# Nanobody design against a plasmid maintenance system killer protein from Actinomycetes

Target sequence: MIQSFGARETEELFVRGYARRWHPQLCVAATRKLSILDAASSMQDLAAIQSLRLEKLAGKREGTWSIRVNKQWRIVFQWGIDGPEGVELSDYHA

Starting nanobody, numbered sequentially rather than by an antibody scheme: QVQLVETGGGLVQTGGSLRLSCKASGRTISNYIMGWFRQAPGKERDFVAKIMLSGIATTYADSVKGRFTISRDNASNMVYLLMNNLKPEDTAVYYCAAQEGRSPFRRSGAGIDYWGQGTQVTVSS

Here is the predicted structure of the unmutated complex.
């Protein structure tokens, strides 16, 4: 299960199903992906779901990973001892 | 103070279905993460399902995914667990759980603010 969030807005989104920062359509799509992340028992569970496009991010924090929400948005996180940590909905811009 | 009362437990044949209900009183559940746990004799209490405030985000244990459905009705202060295709391994006391705030809902049940008294579900072969 998700152990912590990287931003209060991402936590609000997961807890309430929406946040004012983001469009309703993005909120629905991201909440579904957050639910999949929350249910995962291991990184292997995530890797088995090809539509998530699980990938390791370069150069940010040690062990940072992402799963895809859409063309523009990803959920980034670290895999801690008890599950996903620092979970944050992030724009896919350089 | 929130009081949780589970109903709908009982004896059912393998392959059967049950719907558990959890009625909350004292406060509205609209600001609570709600969940179900179960405990078989001689075992630890195990996570079954949780549902976030809006009812959109749900999480299930692997052992029940695809067979169980959690839902909530904030207007009636009710939480439900629809259990389909029941198996003998589902035999347990089922507990409704509520957690206020924004802390992570843990599989261990740590941080749960309120527990129900439990309802027995027995699945015969």

All structures and outcomes here are computed, with each effect coming from a comparison of predicted interfaces rather than from measurement.

## Trial 1: N31L + M52I

With N31L + M52I, the design ranks worse than the starting nanobody. Originally, Asn31 in CDR1 only grazes the target's Arg16, while Met52 in CDR2 packs against the target's Phe14 and Val15. The variant cannot be placed reliably. Branched isoleucine may fit that hydrophobic patch less well than flexible methionine, but either replacement could be responsible.

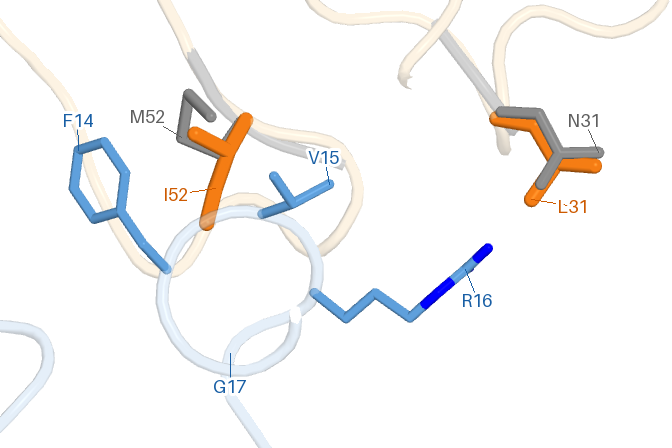
N31L + M52I laid onto the earlier pose near Phe14, Val15, Arg16 and Gly17, with old side chains gray, new ones orange and target residues blue. Throughout, dashed lines are the polar contacts of just the one model drawn; a bond that most other predictions lack is treated as absent in the text.

## Trial 2: R107L

R107L leaves computed binding essentially unchanged, so the starting design remains the current lead. Arg107 in CDR3 packs against the target's Met1 and hydrogen bonds to the backbone of its Ala39. Leucine keeps the packing and loses the bond, suggesting that the nonpolar contact matters more than the charged tip.

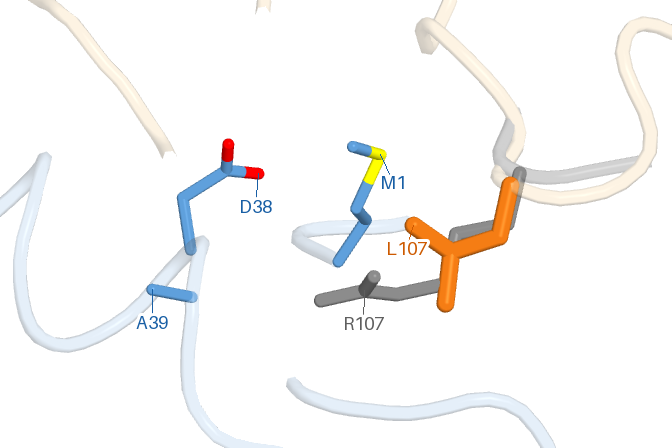
R107L beside the target's Met1, Asp38 and Ala39.

## Trial 3: F105L

Predicted affinity increases with F105L, which becomes the current lead. Both side chains at this CDR3 position merely brush the target's Met1. The gains appear elsewhere: the binder's Pro104 now packs against the target's Phe5 and Glu11, and the binder's Ile33 against the target's Val15. The smaller leucine may let the loop settle closer.

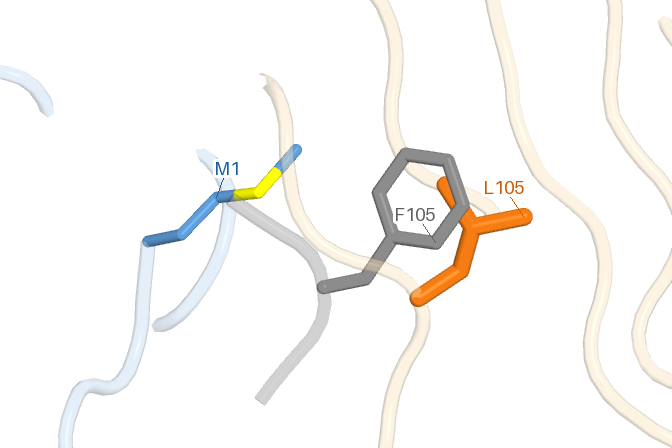
F105L near the target's Met1.

## Trial 4: P104R

Computed binding goes down with P104R. In the current lead, this CDR3 proline rests against the target's Phe5, Glu11, Phe14 and Val15. Arginine trades all of that for a hydrogen bond to the target's Gln3, and the binder's Ile33 loses its contact with Val15. A compact ring probably suits this largely nonpolar patch better than a long, charged chain.

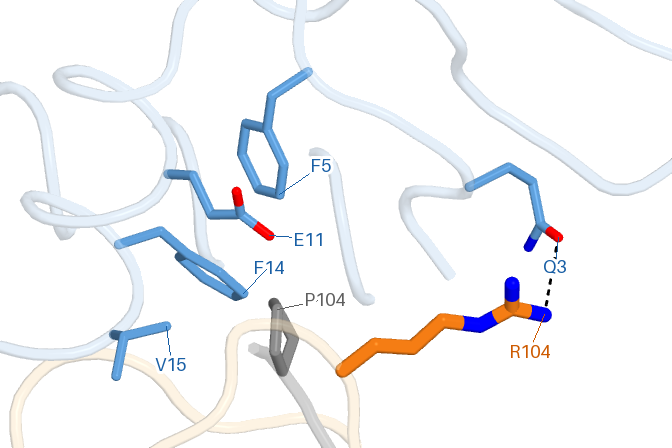
P104R with the target's Gln3, Phe5, Glu11, Phe14 and Val15.

## Trial 5: S54Y

The S54Y variant ranks worse. Ser54 in CDR2 lies lightly against the target's Val15, Arg16 and Gly17, whereas tyrosine packs on the target's Arg16 and Tyr18. The added contact does not explain the decline, though a large ring may be awkward to accommodate here.

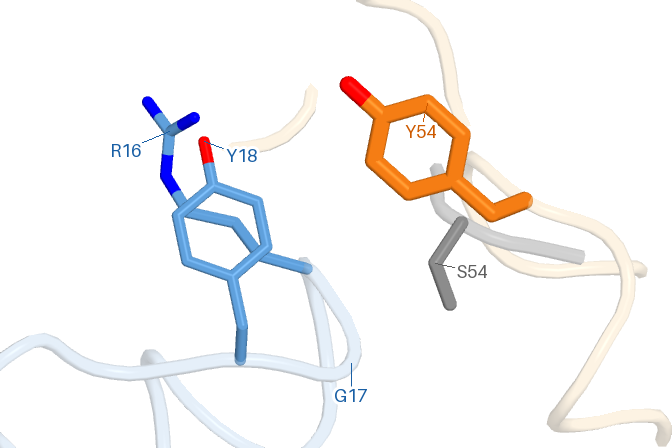
S54Y beside the target's Arg16, Gly17 and Tyr18.

## Trial 6: T58Y + R106K

T58Y + R106K ranks better, and both replacements join F105L in the current lead. In CDR2, Thr58 hardly reaches the target's Ser35, but Tyr58 hydrogen bonds to it through its own backbone. In CDR3, Arg106 bonds to the backbone of the target's Ile2, while Lys106 only skims the target's Met1. Better seating of CDR2 is a plausible explanation, although neither replacement is tested alone.

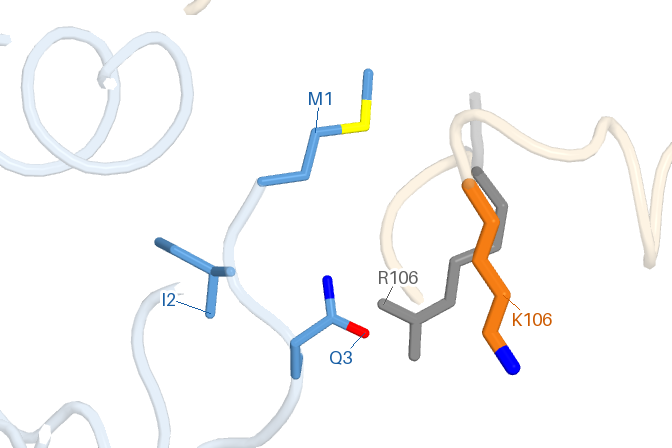
R106K near the target's Met1, Ile2 and Gln3.

## Trial 7: P104M

Predicted affinity decreases with P104M. Methionine keeps proline's packing on the target's Phe5 and Phe14, and its backbone hydrogen bonds to the target's Glu11, but packing on Glu11 and Val15 disappears. Since arginine also falls short here, proline's shape and its restraint on the loop may matter beyond simple hydrophobicity.

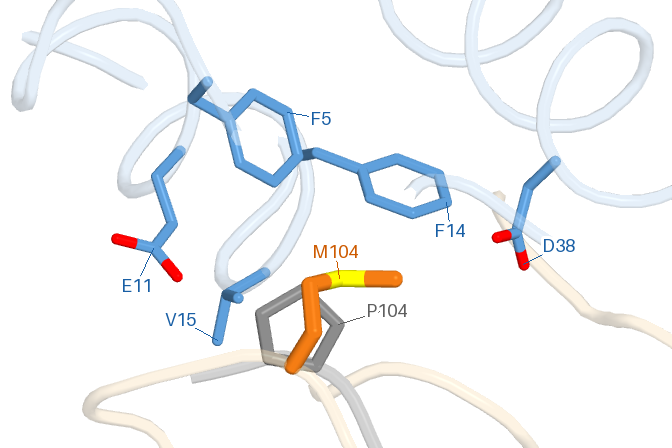
P104M with the target's Phe5, Glu11, Phe14, Val15 and Asp38.

## Trial 8: T59H + K106I

Computed binding goes down sharply with T59H + K106I. Thr59 in CDR2 hydrogen bonds to the target's Asp38 and packs on its Ala39. Histidine packs on the target's Met1 and Ala39 but loses the bond, and Ile106 makes no lasting contact. The binder's Phe47 and Lys50 also stop packing on Met1, and its Ile33 on Val15. Replacing a small hydroxyl donor with a ring may disturb the site, but Ile106 could share the blame.

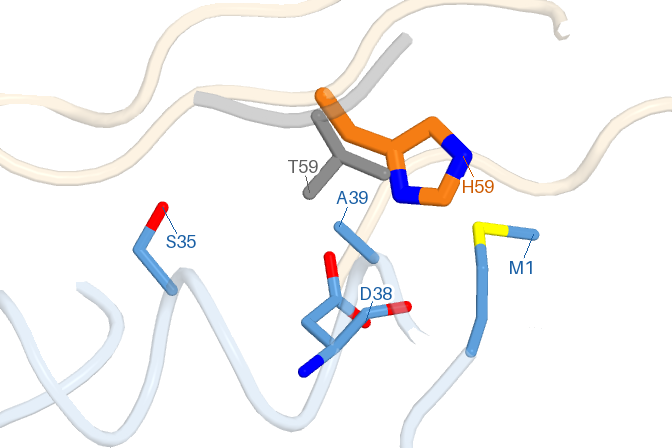
T59H among the target's Met1, Ser35, Asp38 and Ala39.

## Trial 9: S103F + R107S

Together, S103F + R107S rank worse than the current lead. Phe103 in CDR3 stays as marginal to the target's Glu11 and Val15 as serine is, and Ser107 still packs on the target's Met1. The binder's framework Asp62 comes close to the target's Asp45, which may add repulsion. The direct contacts do not reveal which replacement is responsible.

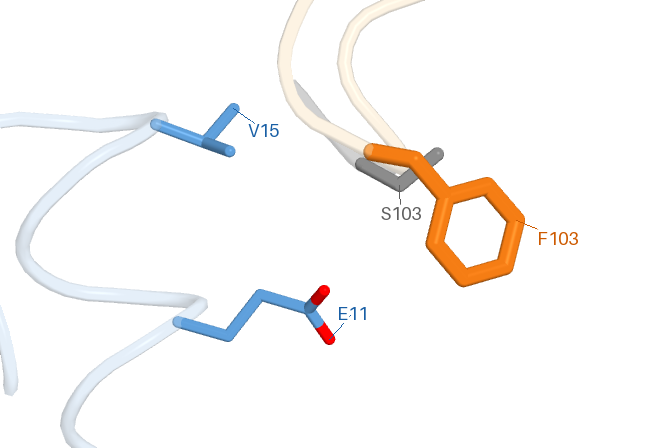
S103F near the target's Glu11 and Val15.

## Trial 10: S54N

S54N brings a large decrease in predicted affinity. Asparagine turns serine's light touch into packing on the target's Arg16 and a hydrogen bond to that residue's backbone. However, the binder's Leu53 stops packing on Arg16, its Tyr58 loses the bond to the target's Ser35, and its Asp62 nears the target's like-charged Asp45. Taken with tyrosine, this suggests that extra contact from a larger residue here comes at the expense of overall fit.

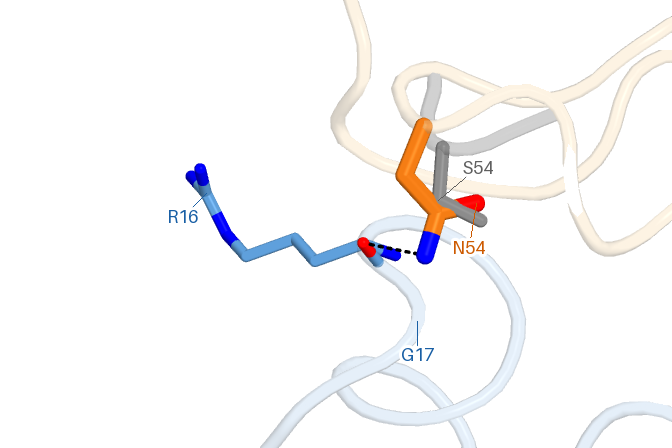
S54N beside the target's Arg16 and Gly17.

## Trial 11: K50W + P104R

The K50W + P104R design ranks far worse. Lys50 in CDR2 suits its surroundings, with its hydrocarbon stem against the target's Met1 and its amine in a salt bridge with the target's Asp38. Tryptophan cannot form that bridge, and arginine removes the well-packed Pro104. No dependable pose emerges, and because P104R already ranks worse alone, tryptophan's share is uncertain.

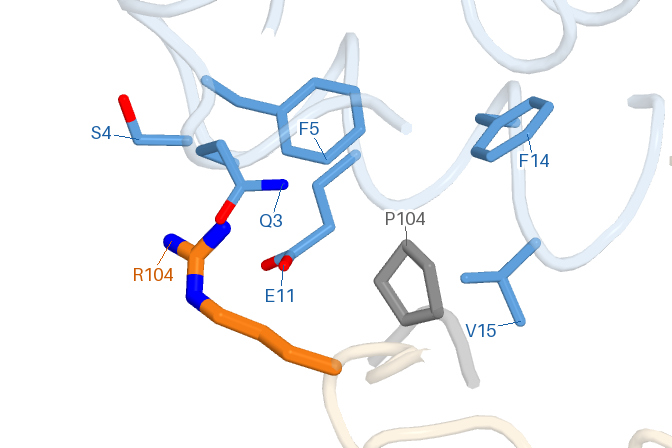
P104R laid onto the earlier pose, with the target's Gln3, Ser4, Phe5, Glu11, Phe14 and Val15.

## Trial 12: I33A

Computed binding goes up substantially with I33A, which is carried into the current lead. Ile33 in CDR1 packs on the target's Val15, while alanine has no persistent target contact. The contacts alone do not explain the gain. One possibility is that trimming the side chain relieves crowding where the binder's Met52 and Pro104 also meet Val15.

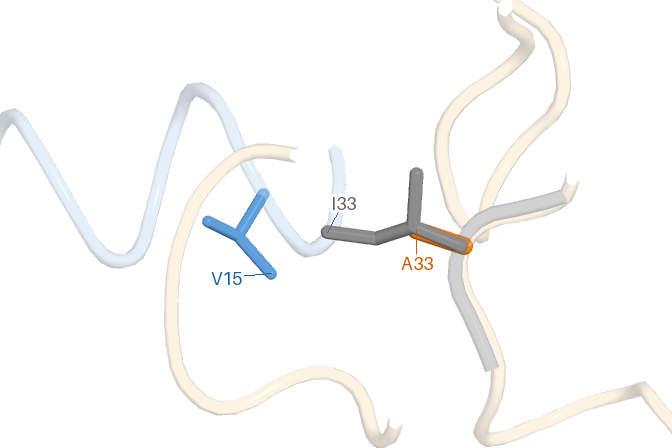
I33A opposite the target's Val15.

## Trial 13: M52F

With M52F, predicted affinity decreases steeply. Met52 lies against the target's Phe14 and Val15, but the phenylalanine variant has no reliable placement. Both side chains are hydrophobic, so the likely problem is shape: methionine can bend to fit where a rigid ring cannot.

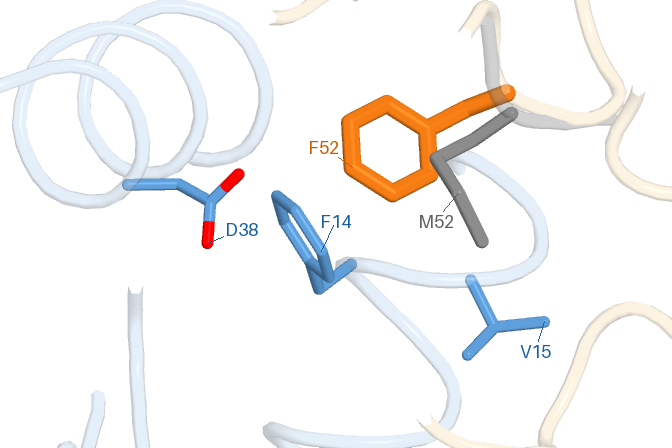
M52F laid onto the earlier pose, near the target's Phe14, Val15 and Asp38.

## Trial 14: M52F + D113E

M52F + D113E ranks far worse than the current lead. The nanobody adopts a different pose, with Phe52 packing on the target's Phe5 and Glu11 instead of Phe14 and Val15. Neither aspartate nor glutamate at CDR3 position 113 holds a target contact. Given the previous trial, phenylalanine is the likely cause.

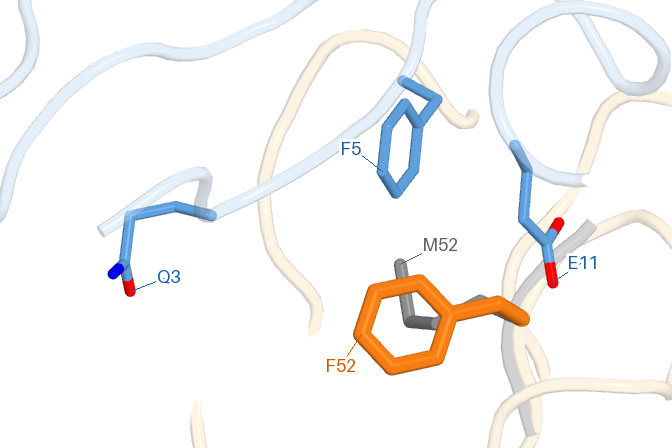
M52F with the old binder laid onto the new pose, near the target's Gln3, Phe5 and Glu11.

## Trial 15: K50I + R107S

Computed binding goes down for K50I + R107S. Isoleucine gives up lysine's salt bridge to the target's Asp38. Both new residues make only glancing contact with the target's Met1, and the binder's framework Phe47 stops packing on it. The lost charge pairing and looser enclosure of Met1 could each contribute.

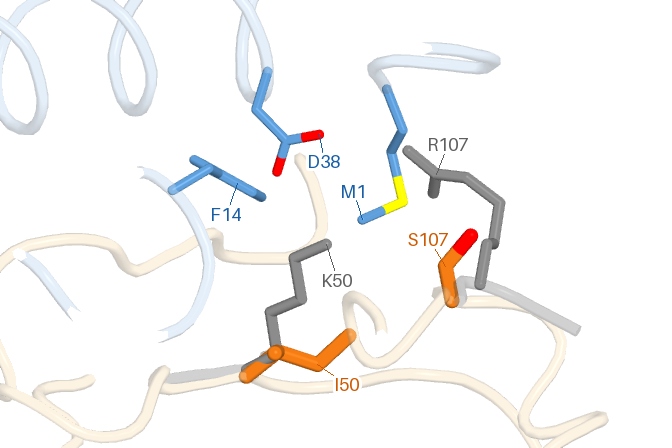
K50I + R107S around the target's Met1, Phe14 and Asp38.

## Trial 16: R107W

Predicted affinity decreases greatly with R107W. Tryptophan packs on the target's Met1 as arginine does, but the binder's Lys50 loses its packing on Met1, and its Ile56 loses contact with the target's Arg32. Because leucine is tolerated in the starting design, bulk seems a likelier problem than the missing charge.

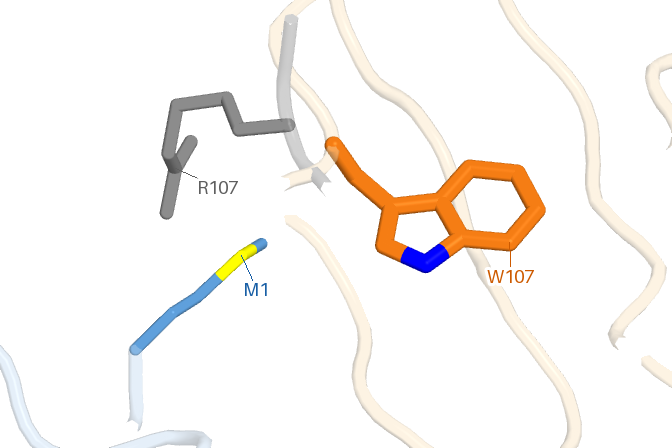
R107W against the target's Met1.

## Trial 17: Y58W

The Y58W variant ranks far worse. Tryptophan preserves the hydrogen bond from the binder's backbone to the target's Ser35, so the contacts leave the drop unexplained. The larger ring may fit CDR2 less comfortably.

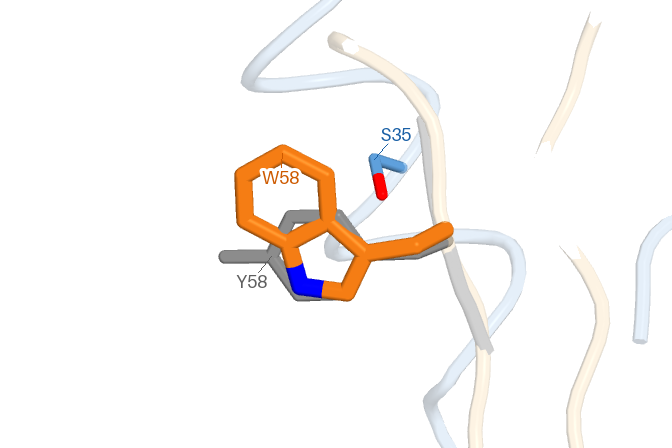
Y58W beside the target's Ser35.

## The final design and what the target favors

The best design carries I33A + T58Y + F105L + R106K. It ranks far better than the start, and its interface is confidently predicted.

Final sequence: QVQLVETGGGLVQTGGSLRLSCKASGRTISNYAMGWFRQAPGKERDFVAKIMLSGIAYTYADSVKGRFTISRDNASNMVYLLMNNLKPEDTAVYYCAAQEGRSPLKRSGAGIDYWGQGTQVTVSS

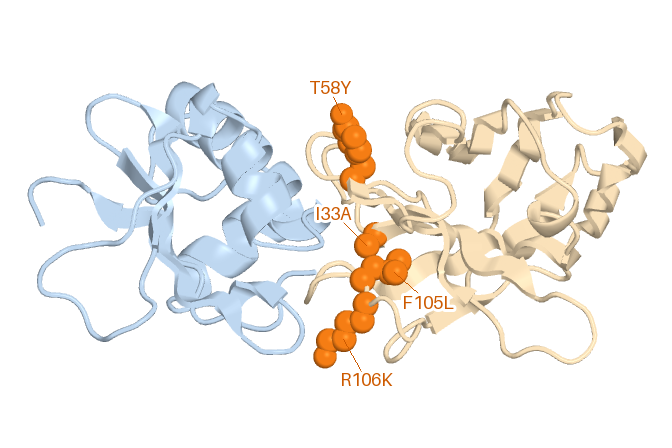
The whole final complex, with the target pale blue, the binder pale orange and side chains that differ from the start as orange spheres.

Around the target's helical Phe14 and Val15, the predictions favor closely fitted nonpolar side chains: flexible Met52 and compact Pro104, which also covers the target's Phe5 and Glu11. The binder's Leu53 packs on Val15 and Arg16 and pairs backbones with Val15, while its Ala57 touches Phe14. Small residues are preferred at binder positions 33 and 54, and leucine over phenylalanine at 105.

At the target's Asp38, the predictions favor keeping positively charged Lys50 and the hydroxyl of Thr59, although both are only replaced in pairs. These join the binder's Phe47 and Arg107 around the target's Met1, where leucine also appears acceptable at 107. The binder's Tyr58, introduced with Lys106, bonds through its backbone to the target's Ser35. Completing the interface, the binder's Ile56 packs on the target's Val28, Thr31 and Arg32, and its Asp62 hydrogen bonds to the target's Ser41.

The predictions disfavor phenylalanine at binder position 52, tryptophan at 58 or 107, tyrosine or asparagine at 54, and arginine or methionine at 104. On this surface, they reward the fit of the whole interface more than extra contact at any one residue.